Q: The target is a DUF4878 domain-containing protein from an unclassified Prevotella, possibly just one domain of it: MFVMAACSGGNTPGGVAEKAVKCMKDKDYKGYVDLVDITETGEHSEAEMRSELTMLLSEKASKDIEKDGEIESYKILSEEISEDGAHAVVKMQIAYSKGNTDTEEIKLVKTDAGDWMLDMGK

The starting nanobody, numbered sequentially along its chain, is: QVQLVETGGGSVQAGDSLTLSCAASERTSDIFRMGWYRQVPGKEREPVAALLWRSGSTNYADSVEGRFTISRDNAKNTMYLRMSSLKPEDTAVYYCAAIPPLRAAGFYDYWGQGTQVTVSS

Co-folded model of the target and the binder:
């Protein structure tokens, strides 16, 4: 059994955003969902929400790959942390194998435990 | 870009029923979660009902369980809130919201403009 290397970038908004894009590139949807701040807003359980999101991402990625190709490369354009230190926006440039290039603004939140995670909104 | 439009609000009497609709401007096959929220002036917006779009799983706030039903019509990209046995305390502005994931990473957070529901005793 080998010890899996921790993803680079550590516990920073940019590091988590890069980890998330790498998970999607590698088709590691469970790994992606582990980076999402799943809060029990309303009354769906965390396990149910994680399962729903994992299945959605797998199906969506399949359609996205047919349309635009695979995620080929990505880089951080900017990282902005809010004045309260608990919210961030990372702007990333994403290139796809069929030639498209997009910019995405990825929102992150710092949890009570001090971890930066993807912010799914409310 | 997704735009959400609520309709169906209005003034009714206690005990009446009312159905709200939330139409999305584009296909919603990539929606993770949609829900209804409500806000009384001077109070924070609170959740009412939520739906996991893919599975159809639903949840309700305790105050509306048994009286309200959330549902969807995938073909029309529309979510509904059927409100039965309305009470004066259900008076609020009702908002729909949707959370689709982005292509590579992250989420959008879309909200409608709200629709007023007023329940007279």
């Amino acid at each position: 059994m080998f010890v899996m290397a921790a993803c680079s970038g550590g516990n920073t908004p940019g590091g988590v955003a890069e980890k998330a894009v790498k998970c999607m590139k590698d088709k590691d949807y469970k790994g992606y969902v582990d980076l999402v701040d799943i809060t029990e807003t309303g009354e769906h359980s965390e396990a149910e929400m994680r399962s729903e999101l994992t299945m959605l991402l797998s199906e969506k990625a399949s359609k996205d790959i047919e349309k635009d190709g695979e995620i080929e490369s990505y880089k951080i354009l900017s990282e902005e942390i809010s004045e309260d230190g608990a919210h961030a926006v990372v702007k990333m440039q994403i290139a796809y194998s069929k030639g498209n290039t997009d910019t995405e603004e990825i929102k992150l939140v710092k949890t009570d435990a001090g971890d930066w995670m993807l912010d799914m909104g409310k | 870009q997704v735009q959400l439009v609520e309709t169906g609000g209005g003034s009714v009497q206690a005990g009446d029923s009312l159905t709200l609709s939330c139409a999305a401007s584009e296909r919603t096959s990539d929606i993770f979660r949609m829900g209804w929220y409500r806000q009384v002036p001077g109070k924070e917006r609170e959740p009412v009902a939520a739906l996991l779009w893919r599975s159809g799983s639903t949840n309700y706030a305790d105050s509306v369980e048994g009286r309200f039903t959330i549902s969807r019509d995938n073909a029309k990209n529309t979510m509904y809130l059927r409100m039965s046995s309305l009470k004066p305390e259900d008076t609020a502005v009702y908002y729909c919201a949707a959370i689709p994931p982005l292509r590579a990473a992250g989420f959008y957070d879309y909200w409608g403009q709200g629709t007023q529901v007023t329940v007279s005793s």

A: All structures and binding effects discussed here come from computation rather than measurement.

Q: What do F32L in CDR1 and D109E in CDR3 do?

A: Together they are predicted to boost binding, and this variant becomes the template. L32 keeps the phenylalanine's contacts with target M49, E52, L53 and M120 and adds L56. The longer E109 packs against target K122 and hydrogen-bonds to its backbone, where aspartate only grazed it. Either replacement could be responsible.

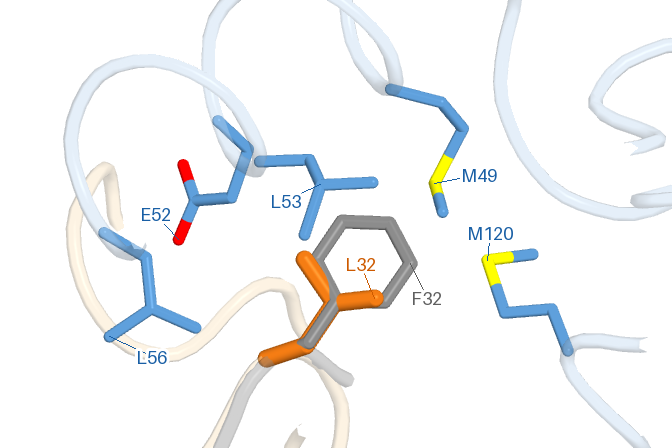
F32L beside target M49, E52, L53, L56 and M120, with the old side chain gray, the new one orange and target residues blue. Dashes in these pictures mark polar contacts in a single prediction; the text follows the consensus of the predictions, so the two can differ.

Q: What about D30L in CDR1 with N59S in CDR2?

A: Predicted affinity falls sharply. L30 hardly reaches target K60, which the aspartate lay against, and has no charge to complement it. S59 still touches target E43 and H44 but loses the hydrogen bond to the E43 backbone, perhaps because serine is too short.

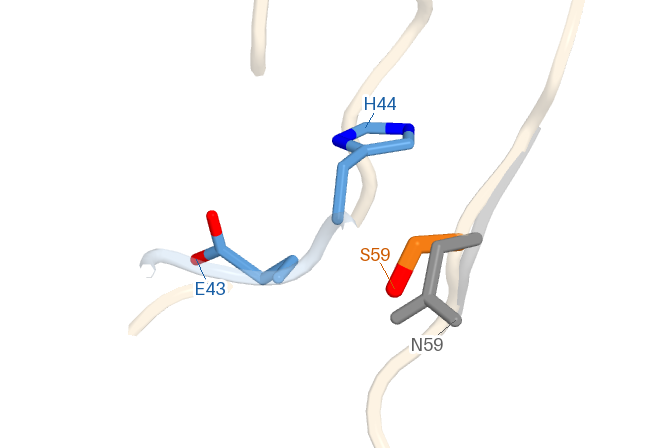
N59S near target E43 and H44, with the old binder laid onto the new pose.

Q: And S55T in CDR2 with P101N in CDR3?

A: This variant is predicted to bind more weakly. Binder S55 made side-chain and backbone hydrogen bonds to target E52, and T55 keeps neither. Binder P101 rested on the helical residues L56, L57 and K60, a largely nonpolar surface where the polar asparagine finds no stable contact.

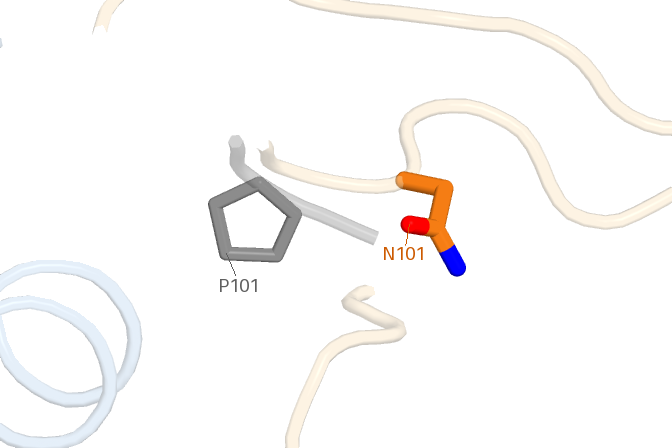
P101N, with the old binder laid onto the new pose and no target residue close enough to draw.

Q: How does S29V in CDR1 fare with F107L in CDR3?

A: It is inferior by the score, and the pose shifts. V29 trades a hydrogen bond to target K63 for packing on K60. Binder F107 sat among target V36, L53 and M120, whereas L107 lies against K122 instead. That hydrophobic patch may need the larger ring.

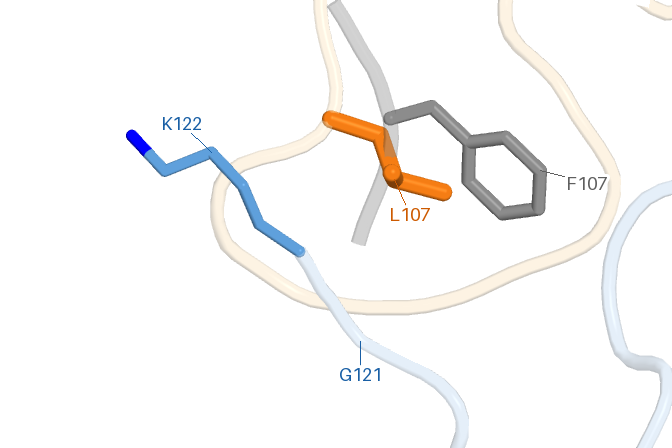
F107L near target G121 and K122, with the old binder laid onto the new pose.

Q: Suppose F107L comes with D30S, L51P and L102F?

A: These are predicted to diminish binding greatly. The nanobody docks differently: F102, formerly a peripheral leucine, takes over target L53 and M120, while L107 moves to L56 and L57. Binder S30 leaves target K60 to hydrogen-bond with H44, and P51 has no lasting contact. No single replacement can be blamed.

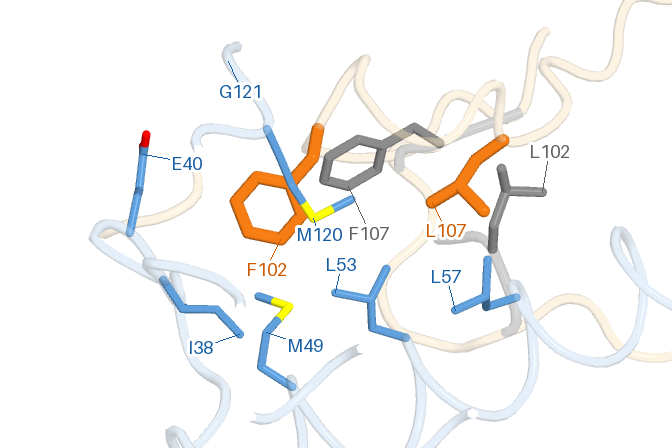
F107L and L102F with target I38, E40, M49, L53, L57, M120 and G121, the old binder laid onto the new pose.

Q: What happens with I31F, L32F, T58P and I99T, spread over all three CDRs?

A: Predicted affinity rises, and all four enter the template. The contacts do not explain why. The restored F32 covers much the same patch as leucine, minus target L56, while binder F31 and P58 only brush the target. T99 loses the isoleucine's packing on target K122, and binder E109 lets go of it too.

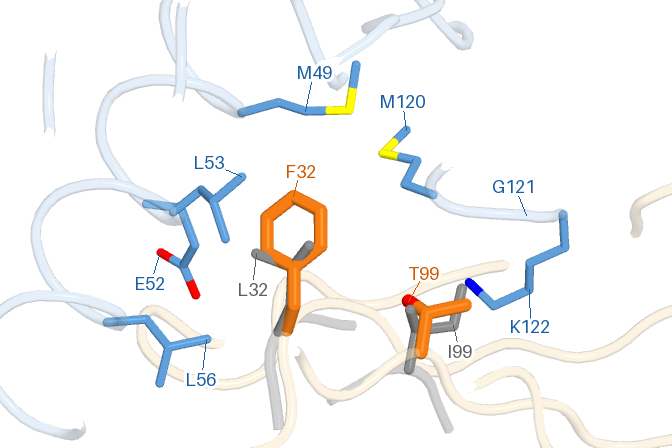
L32F and I99T near target M49, E52, L53, L56, M120, G121 and K122.

Q: What of R54Q in CDR2 with A105S in CDR3?

A: The pair is predicted to diminish binding, with a shift in pose. Neutral Q54 keeps the backbone hydrogen bond to target E52 but loses the salt bridge to E59. Binder A105 packed on target A20 and I106, with its backbone bonded to the E104 strand. S105 leaves that site, whose nonpolar lining may disfavor a hydroxyl.

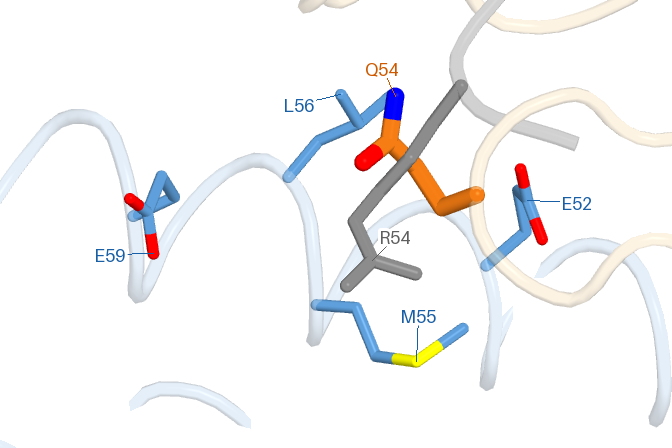
R54Q beside target E52, M55, L56 and E59.

Q: And P100R with E109Y, both in CDR3?

A: This variant is predicted to bind more tightly and becomes the template. Where glutamate made only glancing contact, Y109 lies across target K107, D119, M120 and G121 and hydrogen-bonds to D119. Binder T99 also gains a hydrogen bond to the M120 backbone. Neither proline nor arginine at 100 holds a contact, so the tyrosine is the likelier cause, though it is not tried alone.

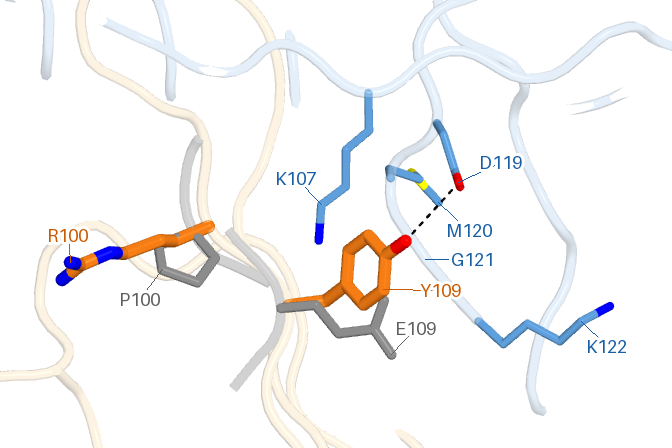
E109Y and P100R with target K107, D119, M120, G121 and K122.

Q: What does D30S do alongside L52S in CDR2?

A: Predicted affinity falls steeply. Binder L52 packed against target H44, E48 and E52, and the small serine gives that up. S30 loses target K60, and binder N59 no longer packs on E43 and H44. The leucine's bulk may help seat CDR2.

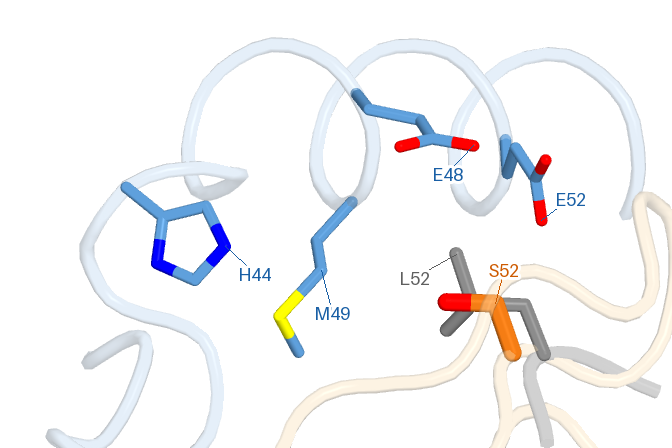
L52S near target H44, E48, M49 and E52.

Q: How about R54Y with A105I?

A: The result is inferior by the score. Y54 replaces the salt bridge to target E59 with a hydrogen bond. I105 reaches more of the hydrophobic site, adding target A17, M24 and Y32, but the backbone bonds from binder 103, 104 and 105 to target E104 all disappear. The extra bulk probably pries CDR3 off that strand.

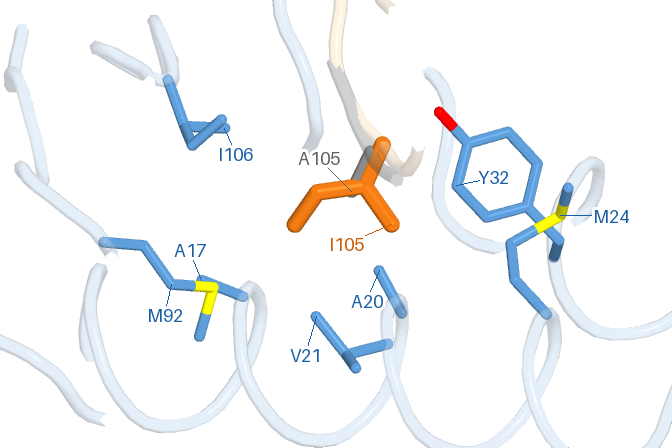
A105I among target A17, A20, V21, M24, Y32, M92 and I106.

Q: What if CDR3 takes R103D and A104E?

A: It is predicted to bind more weakly. Binder R103 formed a salt bridge with target D64, packed on Y96 and hydrogen-bonded to G69 and E104. D103 pairs with target K60 but sits near the acidic D64, D102 and E104, which probably repel it. The new glutamate at binder 104 hydrogen-bonds to target Y96, yet loses alanine's backbone bond to the strand.

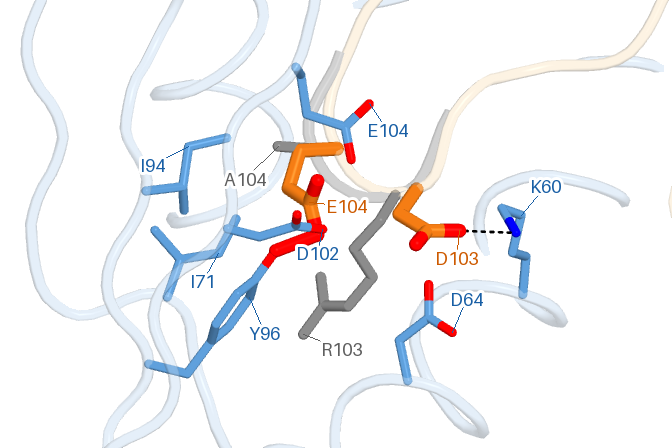
A104E and R103D with target K60, D64, I71, I94, Y96, D102 and E104.

Q: And L51F with L52T in CDR2?

A: These are predicted to diminish binding severely. Binder 51 goes from grazing target H44 to no steady contact. T52 touches target M49 and hydrogen-bonds to E52, but gives up leucine's packing on H44 and E48, and binder S57 loses its bond to H44. As with serine, a small polar residue seems a poor substitute at 52.

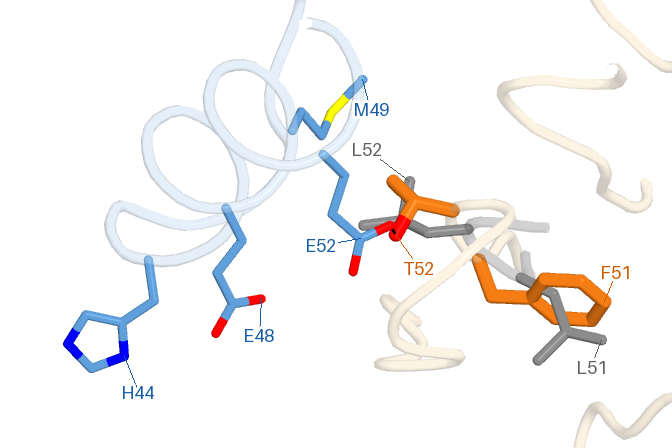
L52T and L51F near target H44, E48, M49 and E52.

Q: What comes of R54V with A105L?

A: Predicted affinity falls a long way. The short, uncharged V54 loses target M55 and the E59 salt bridge. L105 adds target A17 and Y32, but it and binder R103 lose their backbone bonds to target E104, again suggesting crowding.

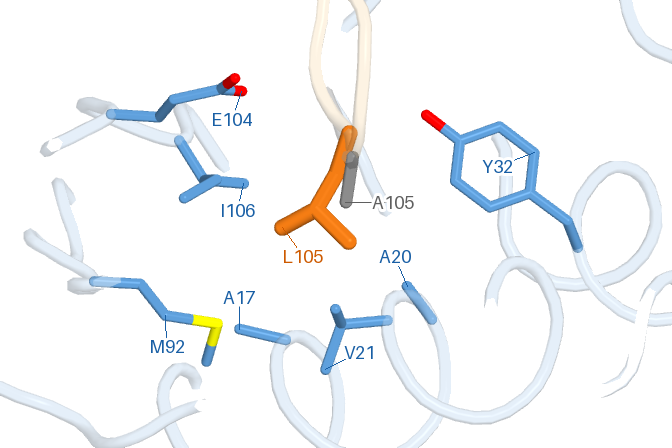
A105L among target A17, A20, V21, Y32, M92, E104 and I106.

Q: How do F32M and R33T in CDR1 fare with S57T and P58I in CDR2?

A: The variant is inferior by the score. M32 keeps the hydrophobic contacts but drops target E52, and T57 loses serine's hydrogen bond to target E48. T33 gains packing on target M49, where arginine was only loosely engaged, and binder 58 stays marginal. The losses at 32 and 57 are plausible causes.

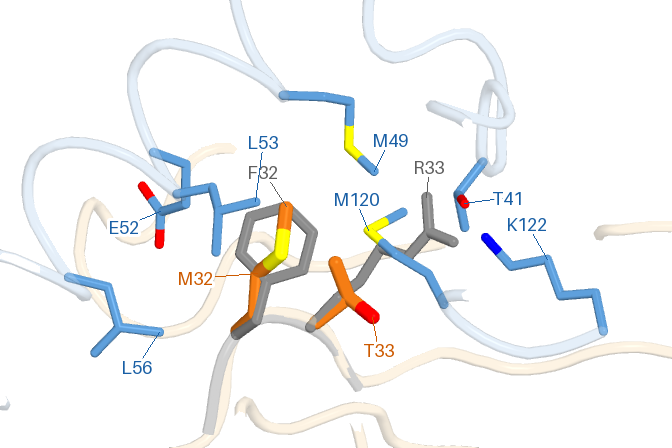
F32M and R33T near target T41, M49, E52, L53, L56, M120 and K122.

Q: What about F32A, R33M, R103Y and F107Y?

A: This variant is predicted to bind far more weakly, and no reliable pose emerges, so its contacts are unknown. It removes the binder's ring at 32 and the charge facing target D64, and adds a hydroxyl to a ring that sat among target Y32, V36, L53, L118 and M120. Any of these could matter.

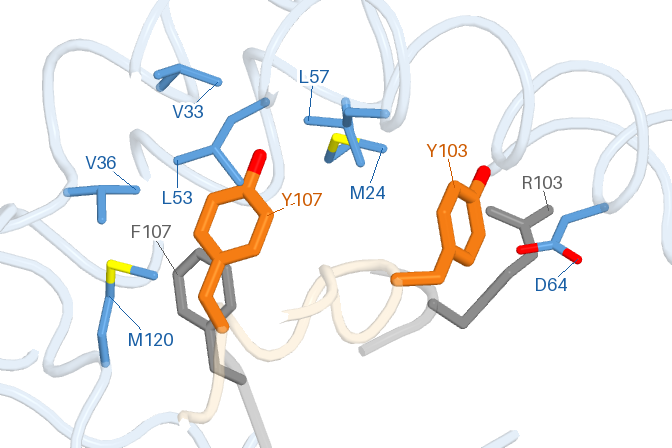
R103Y and F107Y with target M24, V33, V36, L53, L57, D64 and M120.

Q: And P101V with R103K?

A: Predicted affinity is about unchanged, and the template stays. V101 touches target L56 but loses L57 and K60. K103 keeps the packing on target Y96 and the backbone bond to E104, and forms salt bridges with D68 and D102 instead of D64. Either basic residue appears to suit this acidic patch.

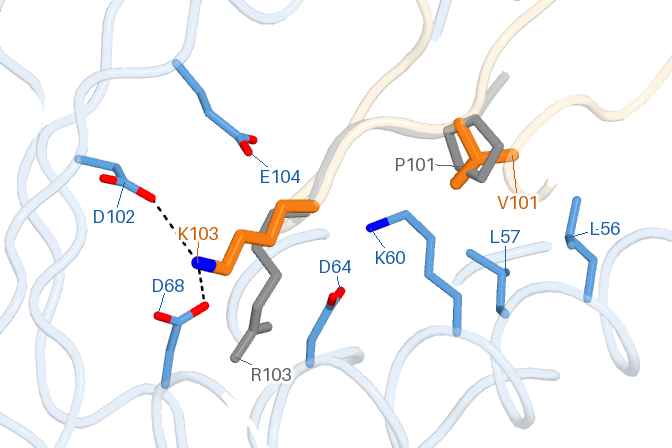
R103K and P101V with target L56, L57, K60, D64, D68, D102 and E104.

Q: What does A50E in CDR2 do with A105L?

A: The pair is predicted to diminish binding greatly. E50 packs on and hydrogen-bonds to target H44, which alanine hardly reached. L105 adds target Y32 and this time keeps its backbone bond to E104, while binder T99 loses target M120. These contacts do not readily explain so large a drop.

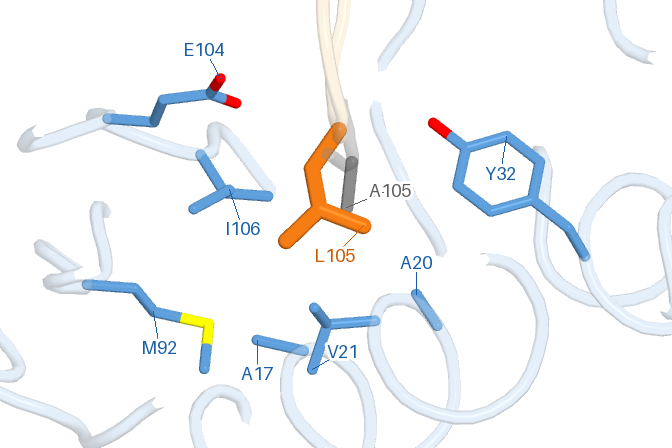
A105L beside target A17, A20, V21, Y32, M92, E104 and I106.

Q: Which design comes out best overall?

A: The template carrying I31F, T58P, I99T, P100R and D109Y, with F32 restored. It is far superior to the start by the score, and its modelled interface is confident: QVQLVETGGGSVQAGDSLTLSCAASERTSDFFRMGWYRQVPGKEREPVAALLWRSGSPNYADSVEGRFTISRDNAKNTMYLRMSSLKPEDTAVYYCAATRPLRAAGFYYYWGQGTQVTVSS

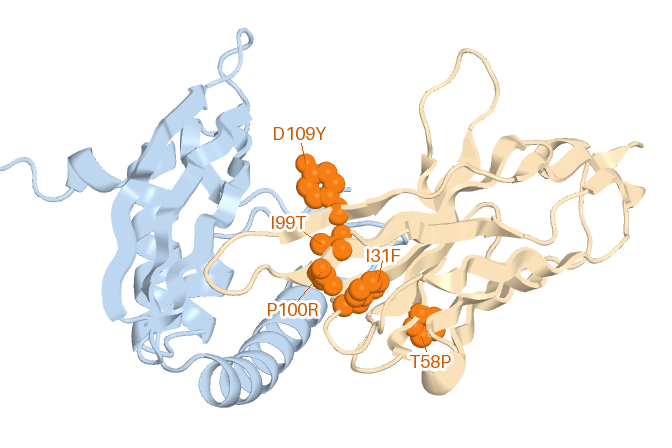
The whole final complex, with the target pale blue, the binder pale orange and side chains that differ from the start as orange spheres.

Q: What does this target want from a binder?

A: The predictions favor hydrophobic side chains against target L53 and M120: phenylalanine or leucine at binder 32, and phenylalanine at 107. In CDR3 they favor a nonpolar residue at 101, a positive charge at 103 facing the acidic patch, and alanines at 104 and 105 that let the backbone bond to the target's E104 strand. Tyrosine at 109 adds contact with the loop around target D119.

In CDR2 they favor leucine at 52, arginine at 54 for target E59, and the hydrogen bonds of S55, S57 and N59 to target E52, E48 and E43. In CDR1, aspartate at 30 is favored beside target K60.

They disfavor bulk or polarity at binder 105, acid at 103, small polar residues at 52 and giving up F107, even when new contacts appear. Since replacements always come in groups, each preference for a single position remains an inference.